# Fitting a nanobody to an ABM domain protein

The target, an ABM domain-containing protein from Pseudomonadota: MGIKFIVAVITTEPAHADAVEQALQAAVPAVRAEPGCIQYDLHRDQSKPGRFVMIEQWSNEQALKAHGEAEAFRKLSALLSGRASLEITDLAKIA

The starting binder, a nanobody: QVQLQESGGGLVQPGGSLRLSCAASGFPFSGDRMSWVRQAPGEGREWVSSILIFYDTIYYADSVKGRFTIARDNVKNTLYLLMDSLKSDDTAVYYCARSDIFGAPASWGQGTQVTVSS

Predicted complex (target, then binder):
């Protein structure tokens, strides 16, 4: 299986936006250190407060599965619980 | 509109096996946490197992670990609970529940009765 291309959109109410942003920022160095992490870049939507986008590449499906079990994701999930929602898109590169 | 429908419950002897199904509709199956939760007569709800569908990350309660297996079929949009080595204290109504990965359970099925008795 080839490289996994992922877009994750995190949406939160404006009242939680600063806390959610800080939690997402804090997770980035640990996730980037995980085996098979090629890209893990956090973005803020400039037109929609409380909307964040993580752009991700993982070397294979196993690396992506391991990320879902890793300490960094578990800590992030605990911090965001009740404060944000997550939409994940699994992409096939076509150009 | 999210809809969850459990099936596969029934009467079974101790040591027996059952396979529960939860047919899901009204949402993409790939982005959620799906759970099995049970409620024995006169008791509160007890979490049994969860799967993070996208990551294929699976969790079990200690009371069922090694005996129960959660599984899914993304094509059929169906969650399963394979129950082996059933005991009388597994008797309960079993519910399928859906939540956002970060959120509390937001949707519940109607439940399916499992009765373990000799």

The site spans target helices bearing Leu64, Lys65, Phe73 and Leu80, and strands bearing Ile6 and Ser85 through Asp90. The binder starts out meeting it with its CDR2 and CDR3 loops. Numbering is sequential along each chain and follows no antibody scheme. All structures and outcomes here are computed, not measured.

## CDR2 and CDR3 against the helices and strands

Our first step is Phe54→Leu/Thr57→Met. Binder Phe54 rests on target Ile6, Leu64, Ile88 and Asp90, and Thr57 on target Glu69. Would this variant bind better or worse than the starting design, our current lead?

Prediction: Worse. The model cannot place it reliably, so contacts offer no explanation.

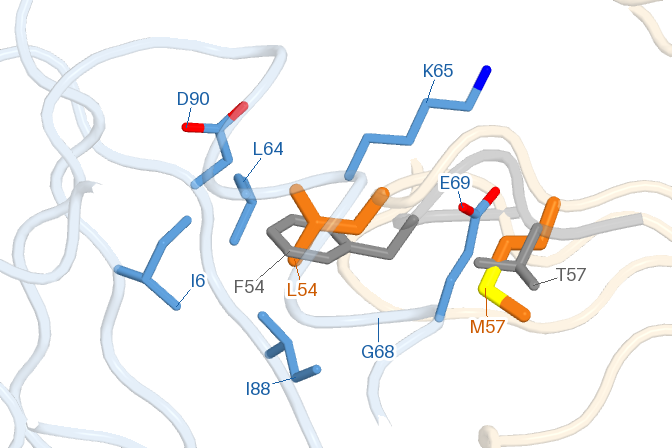
Phe54→Leu/Thr57→Met near target Ile6, Leu64, Glu69 and Ile88, with old side chains gray, new ones orange and target residues blue. Each close-up shows one of several predicted models, with close polar atoms joined by dashes; the text goes by what most predictions agree on, which may be fewer bonds.

Binder Phe102 touches target Ser77, Leu80, Ala84, Ser85 and Leu86, while its backbone hydrogen-bonds to Ser81 and Gly82. Does Thr57→Tyr/Phe102→Val, which also alters the contact with target Glu69, weaken the interaction?

Prediction: Yes, it weakens it. No dependable pose emerges; valine may be too short, or tyrosine too bulky.

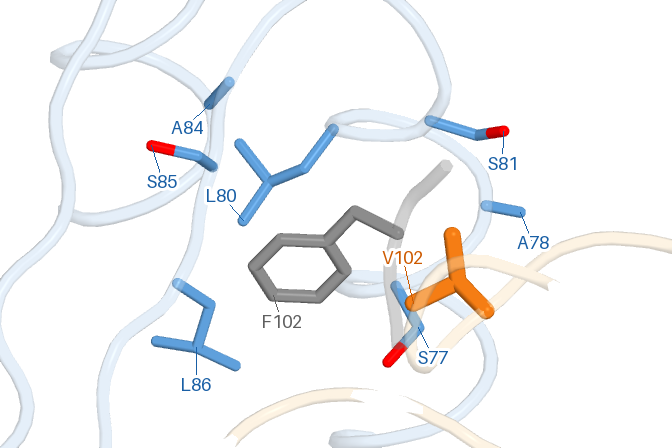
Phe102→Val beside target Ser77, Leu80 and Leu86.

Binder Asp56 hydrogen-bonds through its backbone to target Lys65. Does Asp56→Asn/Phe102→Leu help or harm?

Prediction: Neither, really, so we keep the starting design. Asn56 preserves that bond. Leu102 loses the backbone bonds but touches the same patch, suggesting that a ring is unnecessary there.

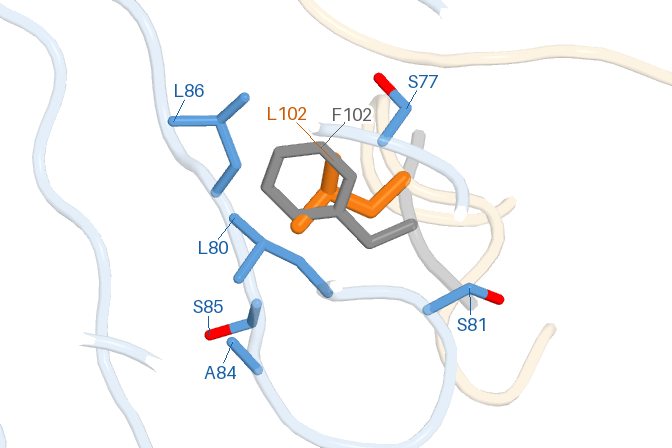
Phe102→Leu beside target Leu80, Ala84 and Leu86.

At the same positions, facing target Lys65 and the Leu80 patch, does Asp56→Trp/Phe102→Asn reduce binding?

Prediction: Yes, it reduces it. The placement is uncertain, though a polar amide plausibly suits the target's leucines poorly.

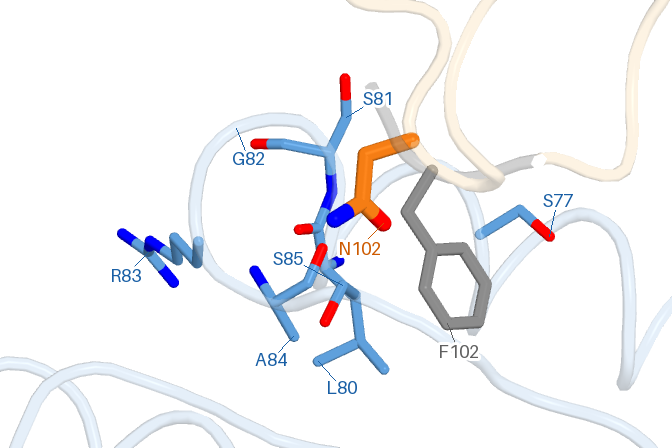
Phe102→Asn, laid onto the earlier pose, near target Ser77, Leu80 and Ser81.

Binder Ile101 lies against target Phe73 and Leu86. Would Asp56→Tyr/Ile101→Leu raise or lower binding?

Prediction: Lower it, most likely. Without a trustworthy structure, lost charge and altered branching both remain possible causes.

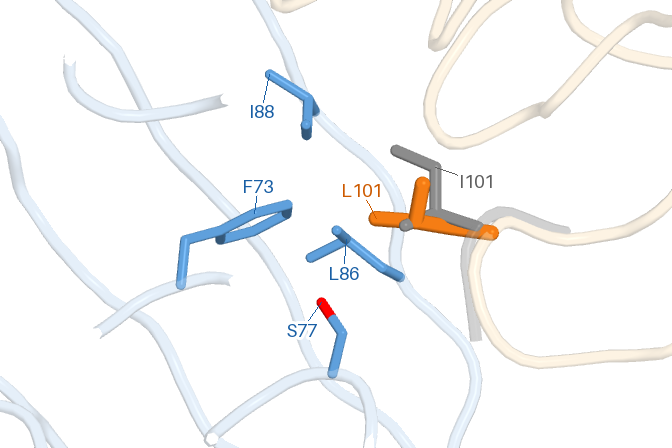
Ile101→Leu beside target Phe73, Leu86 and Ile88.

Binder Tyr59 only grazes target Gly68 and Arg74. Would Asp56→Tyr/Tyr59→Asp bind better or worse than the current lead?

Prediction: Worse, with no clear pose. Tyr56 appears in both this setback and the previous one, which raises suspicion without isolating it.

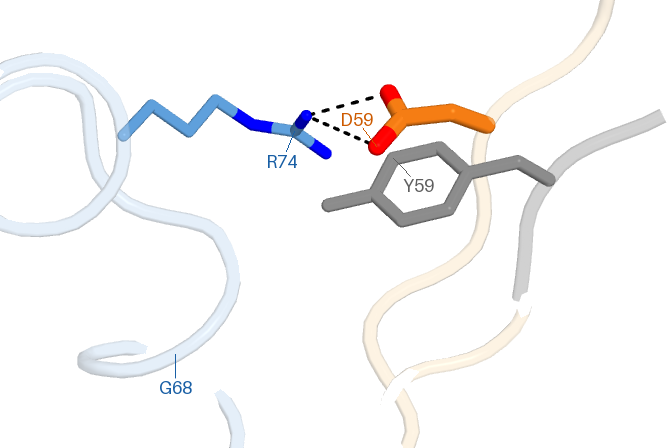
Tyr59→Asp near target Gly68 and Arg74.

Binder Tyr55 nestles among target Leu64, His67, Gly68, Phe73 and Ile88, sharing Phe73 with binder Ile101. Does Tyr55→Asn/Ile101→Met weaken the interaction?

Prediction: Yes. The new contacts are unresolved, but asparagine probably cannot cover the surface that the ring does.

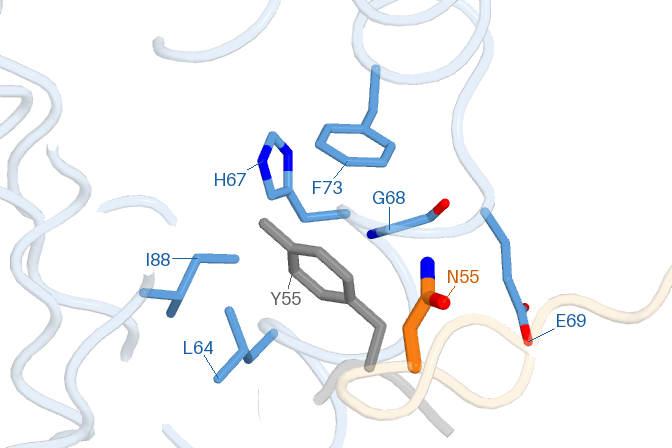
Tyr55→Asn among target Leu64, His67 and Phe73.

Tyr55→Gln/Phe102→Tyr changes the rings facing target Phe73 and Leu80. Does it help or harm?

Prediction: It harms, leaving no reliable pose. Removing one ring and adding a hydroxyl to the other could each disturb nonpolar packing.

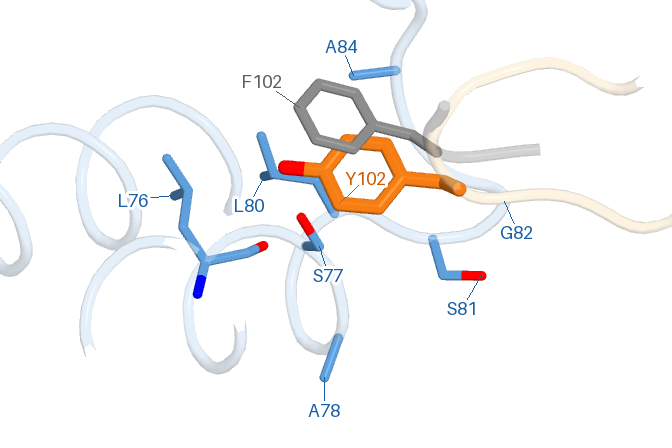
Phe102→Tyr, laid onto the earlier pose, near target Ser77, Leu80 and Ala84.

Return to the binder's phenylalanines, one on target Ile88 and the other on Leu80. Does Phe54→Ile/Phe102→Leu reduce binding?

Prediction: No, it increases it, and this becomes the current lead. Ile54 keeps the ring's partners, Leu102 touches target Ser77, Leu80, Ser85 and Leu86, and binder Ile101 now reaches target Ile88. Smaller hydrophobic side chains may let the loops settle closer, though neither replacement is tested alone.

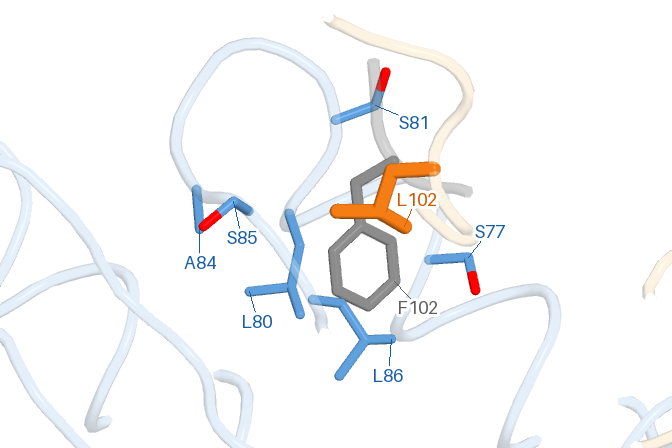
Phe102→Leu against target Ser77, Leu80, Ser85 and Leu86.

## Beside target Lys65 and Glu69

In this lead, binder Thr57 just brushes target Gly68 and Glu69, and Ala104 has no steady contact. Would Thr57→Val/Ala104→Ser raise or lower binding?

Prediction: Raise it, most likely, and both replacements carry forward. Val57 sits against those same two residues, while Ser104 finds no steady partner. A methyl in place of threonine's hydroxyl may fit the helix surface better.

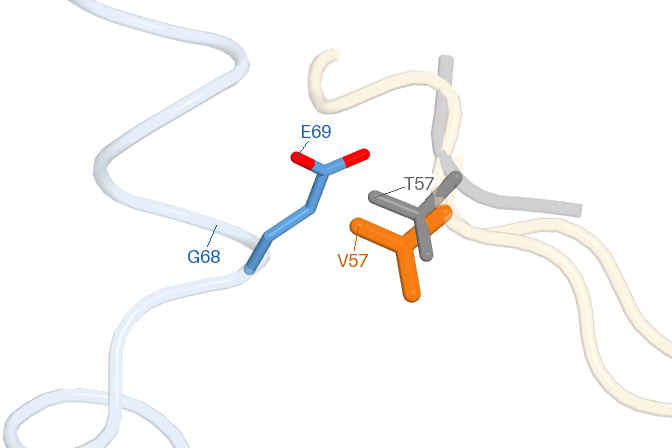
Thr57→Val beside target Gly68 and Glu69.

Binder Asp56 now also forms a salt bridge with target Lys65, while binder Ser30 has no lasting contact. Would Ser30→Tyr/Asp56→Ile bind better or worse?

Prediction: Far worse. Ile56 touches target Glu61 instead, Tyr30 gains no steady partner, and Ile54 picks up target Thr89. Losing the charge pair and backbone bond to Lys65 is the likely cost.

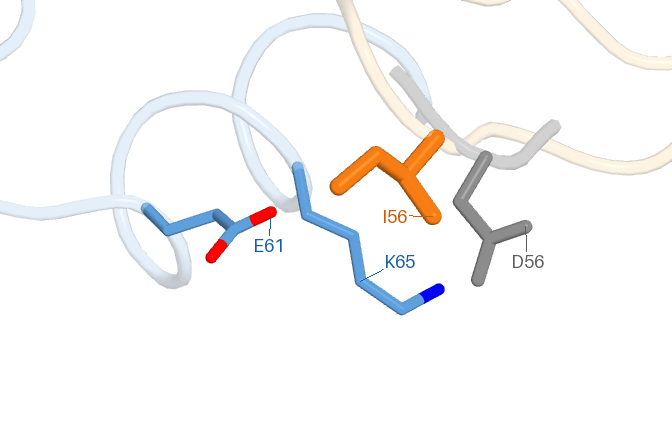
Asp56→Ile near target Glu61 and Lys65.

## Along the target strand from Ser85 to Asp90

Binder Ile54 contacts target Ile6, Ile88 and Asp90, and Leu102 lies against target Leu80 and Leu86. Does exchanging these isomers, Ile54→Leu/Leu102→Ile, weaken the interaction?

Prediction: Yes, it does. Leu54 trades target Ile88 for Leu64, Ile102 adds target Ala84, and Ile101 loses its backbone bond to target Leu86. Branching seems to matter even at constant size.

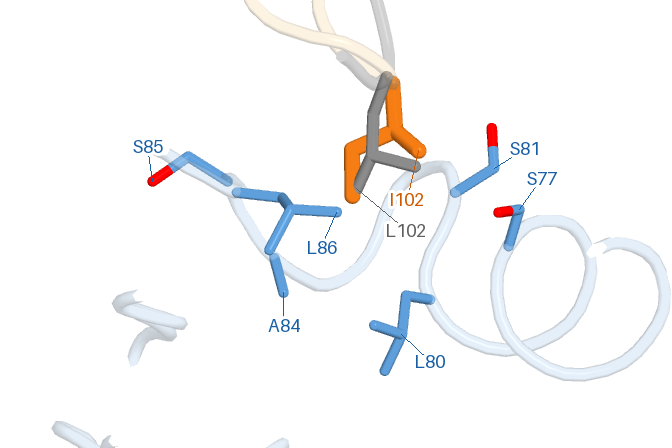
Leu102→Ile beside target Leu80, Ala84 and Leu86.

Binder Asp100 touches target Ser85 and Leu86, hydrogen-bonding to the latter's backbone, and Val57 covers target Gly68 and Glu69. Does Val57→Gln/Asp100→Arg help or harm?

Prediction: It harms. Gln57 keeps valine's partners, Arg100 hydrogen-bonds to target Ser85 and forms a salt bridge with Glu87, and Leu102 gains a backbone bond to target Leu86. These gains apparently cannot repay the loss of aspartate's bond, valine's fit, or both.

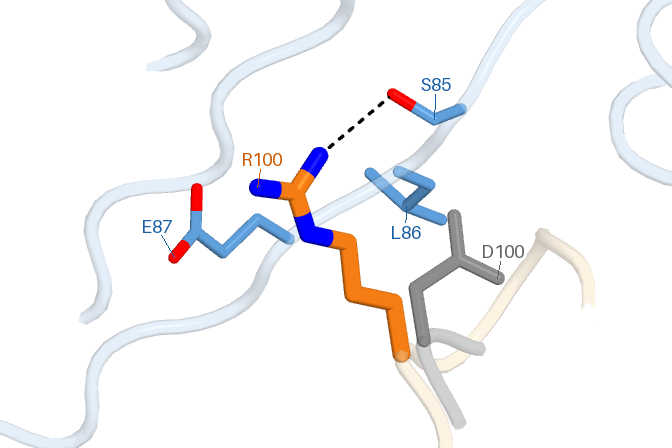
Asp100→Arg beside target Ser85, Leu86 and Glu87.

Binder Leu52 scarcely reaches target Phe73. Does Leu52→Tyr/Asp100→Met, again replacing the aspartate on the strand, reduce binding?

Prediction: Yes, greatly, and no credible pose remains. Methionine is unlikely to reproduce aspartate's hydrogen bond, and tyrosine may crowd the interface.

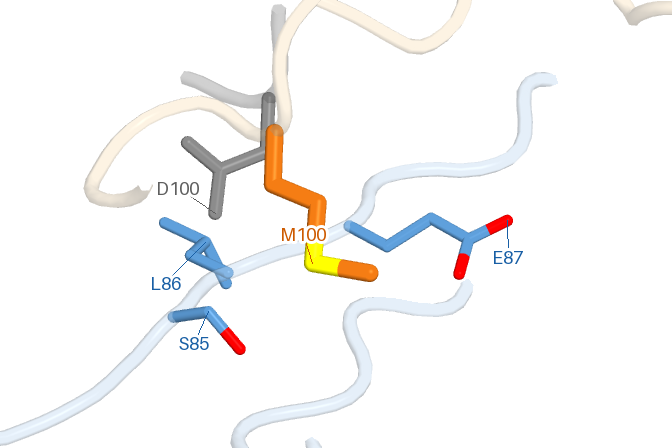
Asp100→Met near target Ser85, Leu86 and Glu87.

Tyr55→Arg/Asp56→Asn replaces the ring on target Leu64 and Phe73 and the charge facing Lys65. Would it raise or lower binding?

Prediction: Lower it sharply, most likely. The geometry is uncertain. Since Asn56 is tolerated in an earlier pairing, arginine in a largely nonpolar niche is the stronger suspect, although this lead also has a salt bridge to lose.

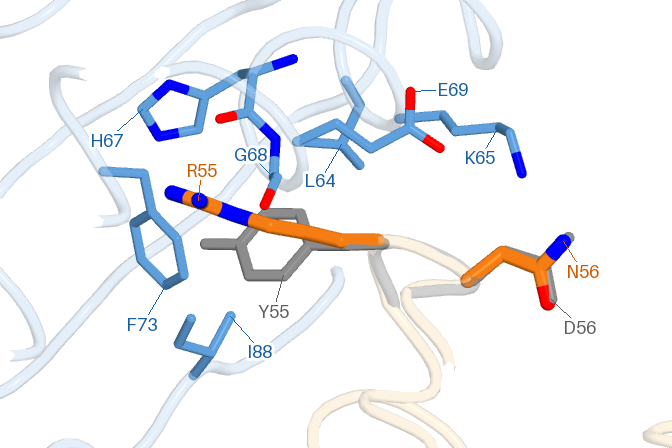
Tyr55→Arg/Asp56→Asn, laid onto the earlier pose, near target Leu64, Lys65 and Phe73.

The step Val57→Thr/Asp100→Ser revisits the contacts with target Glu69 and Leu86. Would it bind better or worse than the current lead?

Prediction: Far worse, with no settled placement. Earlier leads accommodate Thr57, so the likelier problem is that short, neutral serine cannot stand in for aspartate.

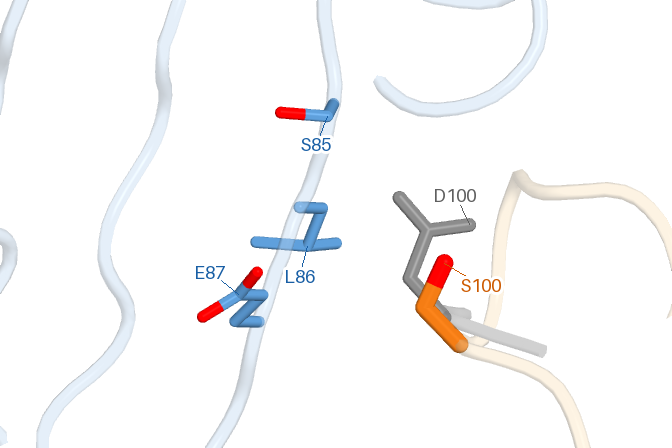
Asp100→Ser near target Ser85, Leu86 and Glu87.

Ile54→Phe/Leu102→Phe restores the original rings at the positions facing target Ile88 and Leu80. Does it weaken the interaction?

Prediction: Yes. The rings touch more residues, and Ser104 bonds to the backbone of target Gly82, but Asp100 and Ile101 both lose their hydrogen bonds to target Leu86. Extra bulk may pry CDR3 off the strand.

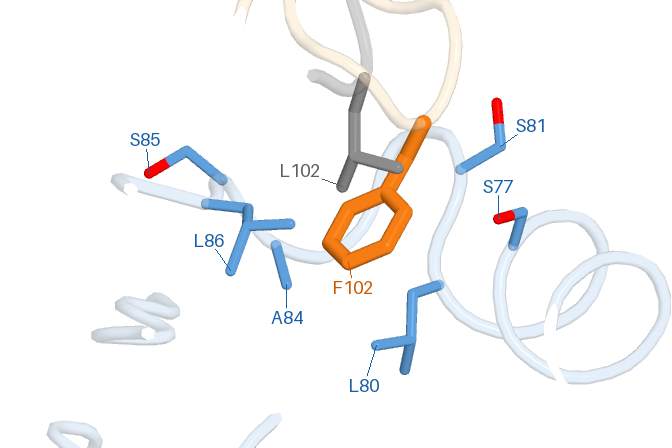
Leu102→Phe beside target Leu80, Ser81 and Leu86.

In the binder's CDR1, neither Pro28 nor Ser30 steadily touches the target. Does Pro28→Thr/Ser30→Asn help or harm?

Prediction: It helps, giving a new lead. Asn30 meets target Thr89 and Asp90 and hydrogen-bonds to the Asp90 backbone. Binder Gly31 gains a backbone bond with target Ile88, while Ile54 lets go of target Ile6. Thr28 makes no steady contact, but removing proline may free the loop to follow the strand.

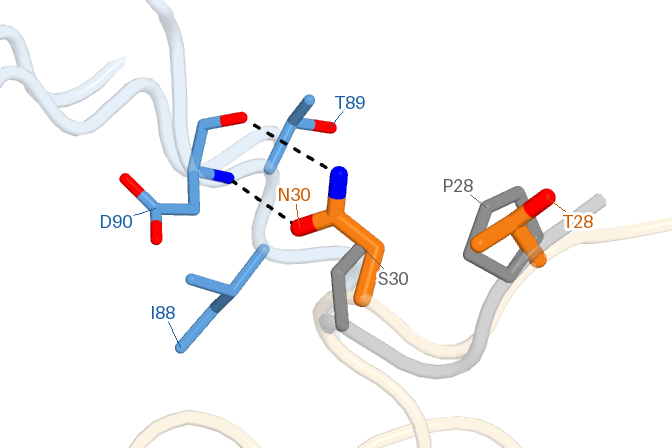
Pro28→Thr/Ser30→Asn with target Ile88, Thr89 and Asp90.

## The whole interface

The best design carries Pro28→Thr/Ser30→Asn/Phe54→Ile/Thr57→Val/Phe102→Leu/Ala104→Ser. It is predicted to bind far better than the start, with a confidently modelled interface.

Its sequence: QVQLQESGGGLVQPGGSLRLSCAASGFTFNGDRMSWVRQAPGEGREWVSSILIIYDVIYYADSVKGRFTIARDNVKNTLYLLMDSLKSDDTAVYYCARSDILGSPASWGQGTQVTVSS

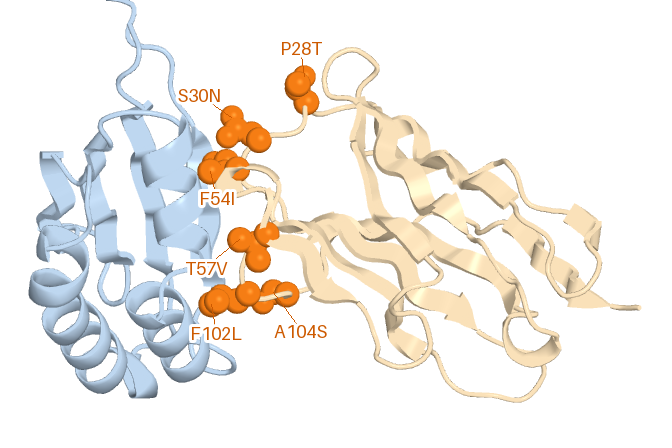
The final complex, with the target pale blue, the binder pale orange and the changed side chains as orange spheres.

What does this target want? The predictions favor hydrogen bonds along its strand backbone: binder Asp100 and Ile101 to target Leu86, Gly31 to target Ile88, and Asn30 to target Asp90. Against the helices, they favor the binder's aromatic Tyr55, an acidic Asp56 facing target Lys65, and a small nonpolar Val57. Binder Ile54, Ile101 and Leu102 supply aliphatic packing between helices and strand.

Because the replacements come in pairs, individual cautions are inferences. Still, the predictions argue against removing the binder's ring at 55, putting bulky hydrophobic residues at 56, replacing Asp100, making 102 polar, or giving 54 and 102 rings or swapped branching. Added contacts appear to be a poor trade when they cost the bonds from Asp100 or Ile101 to the target strand.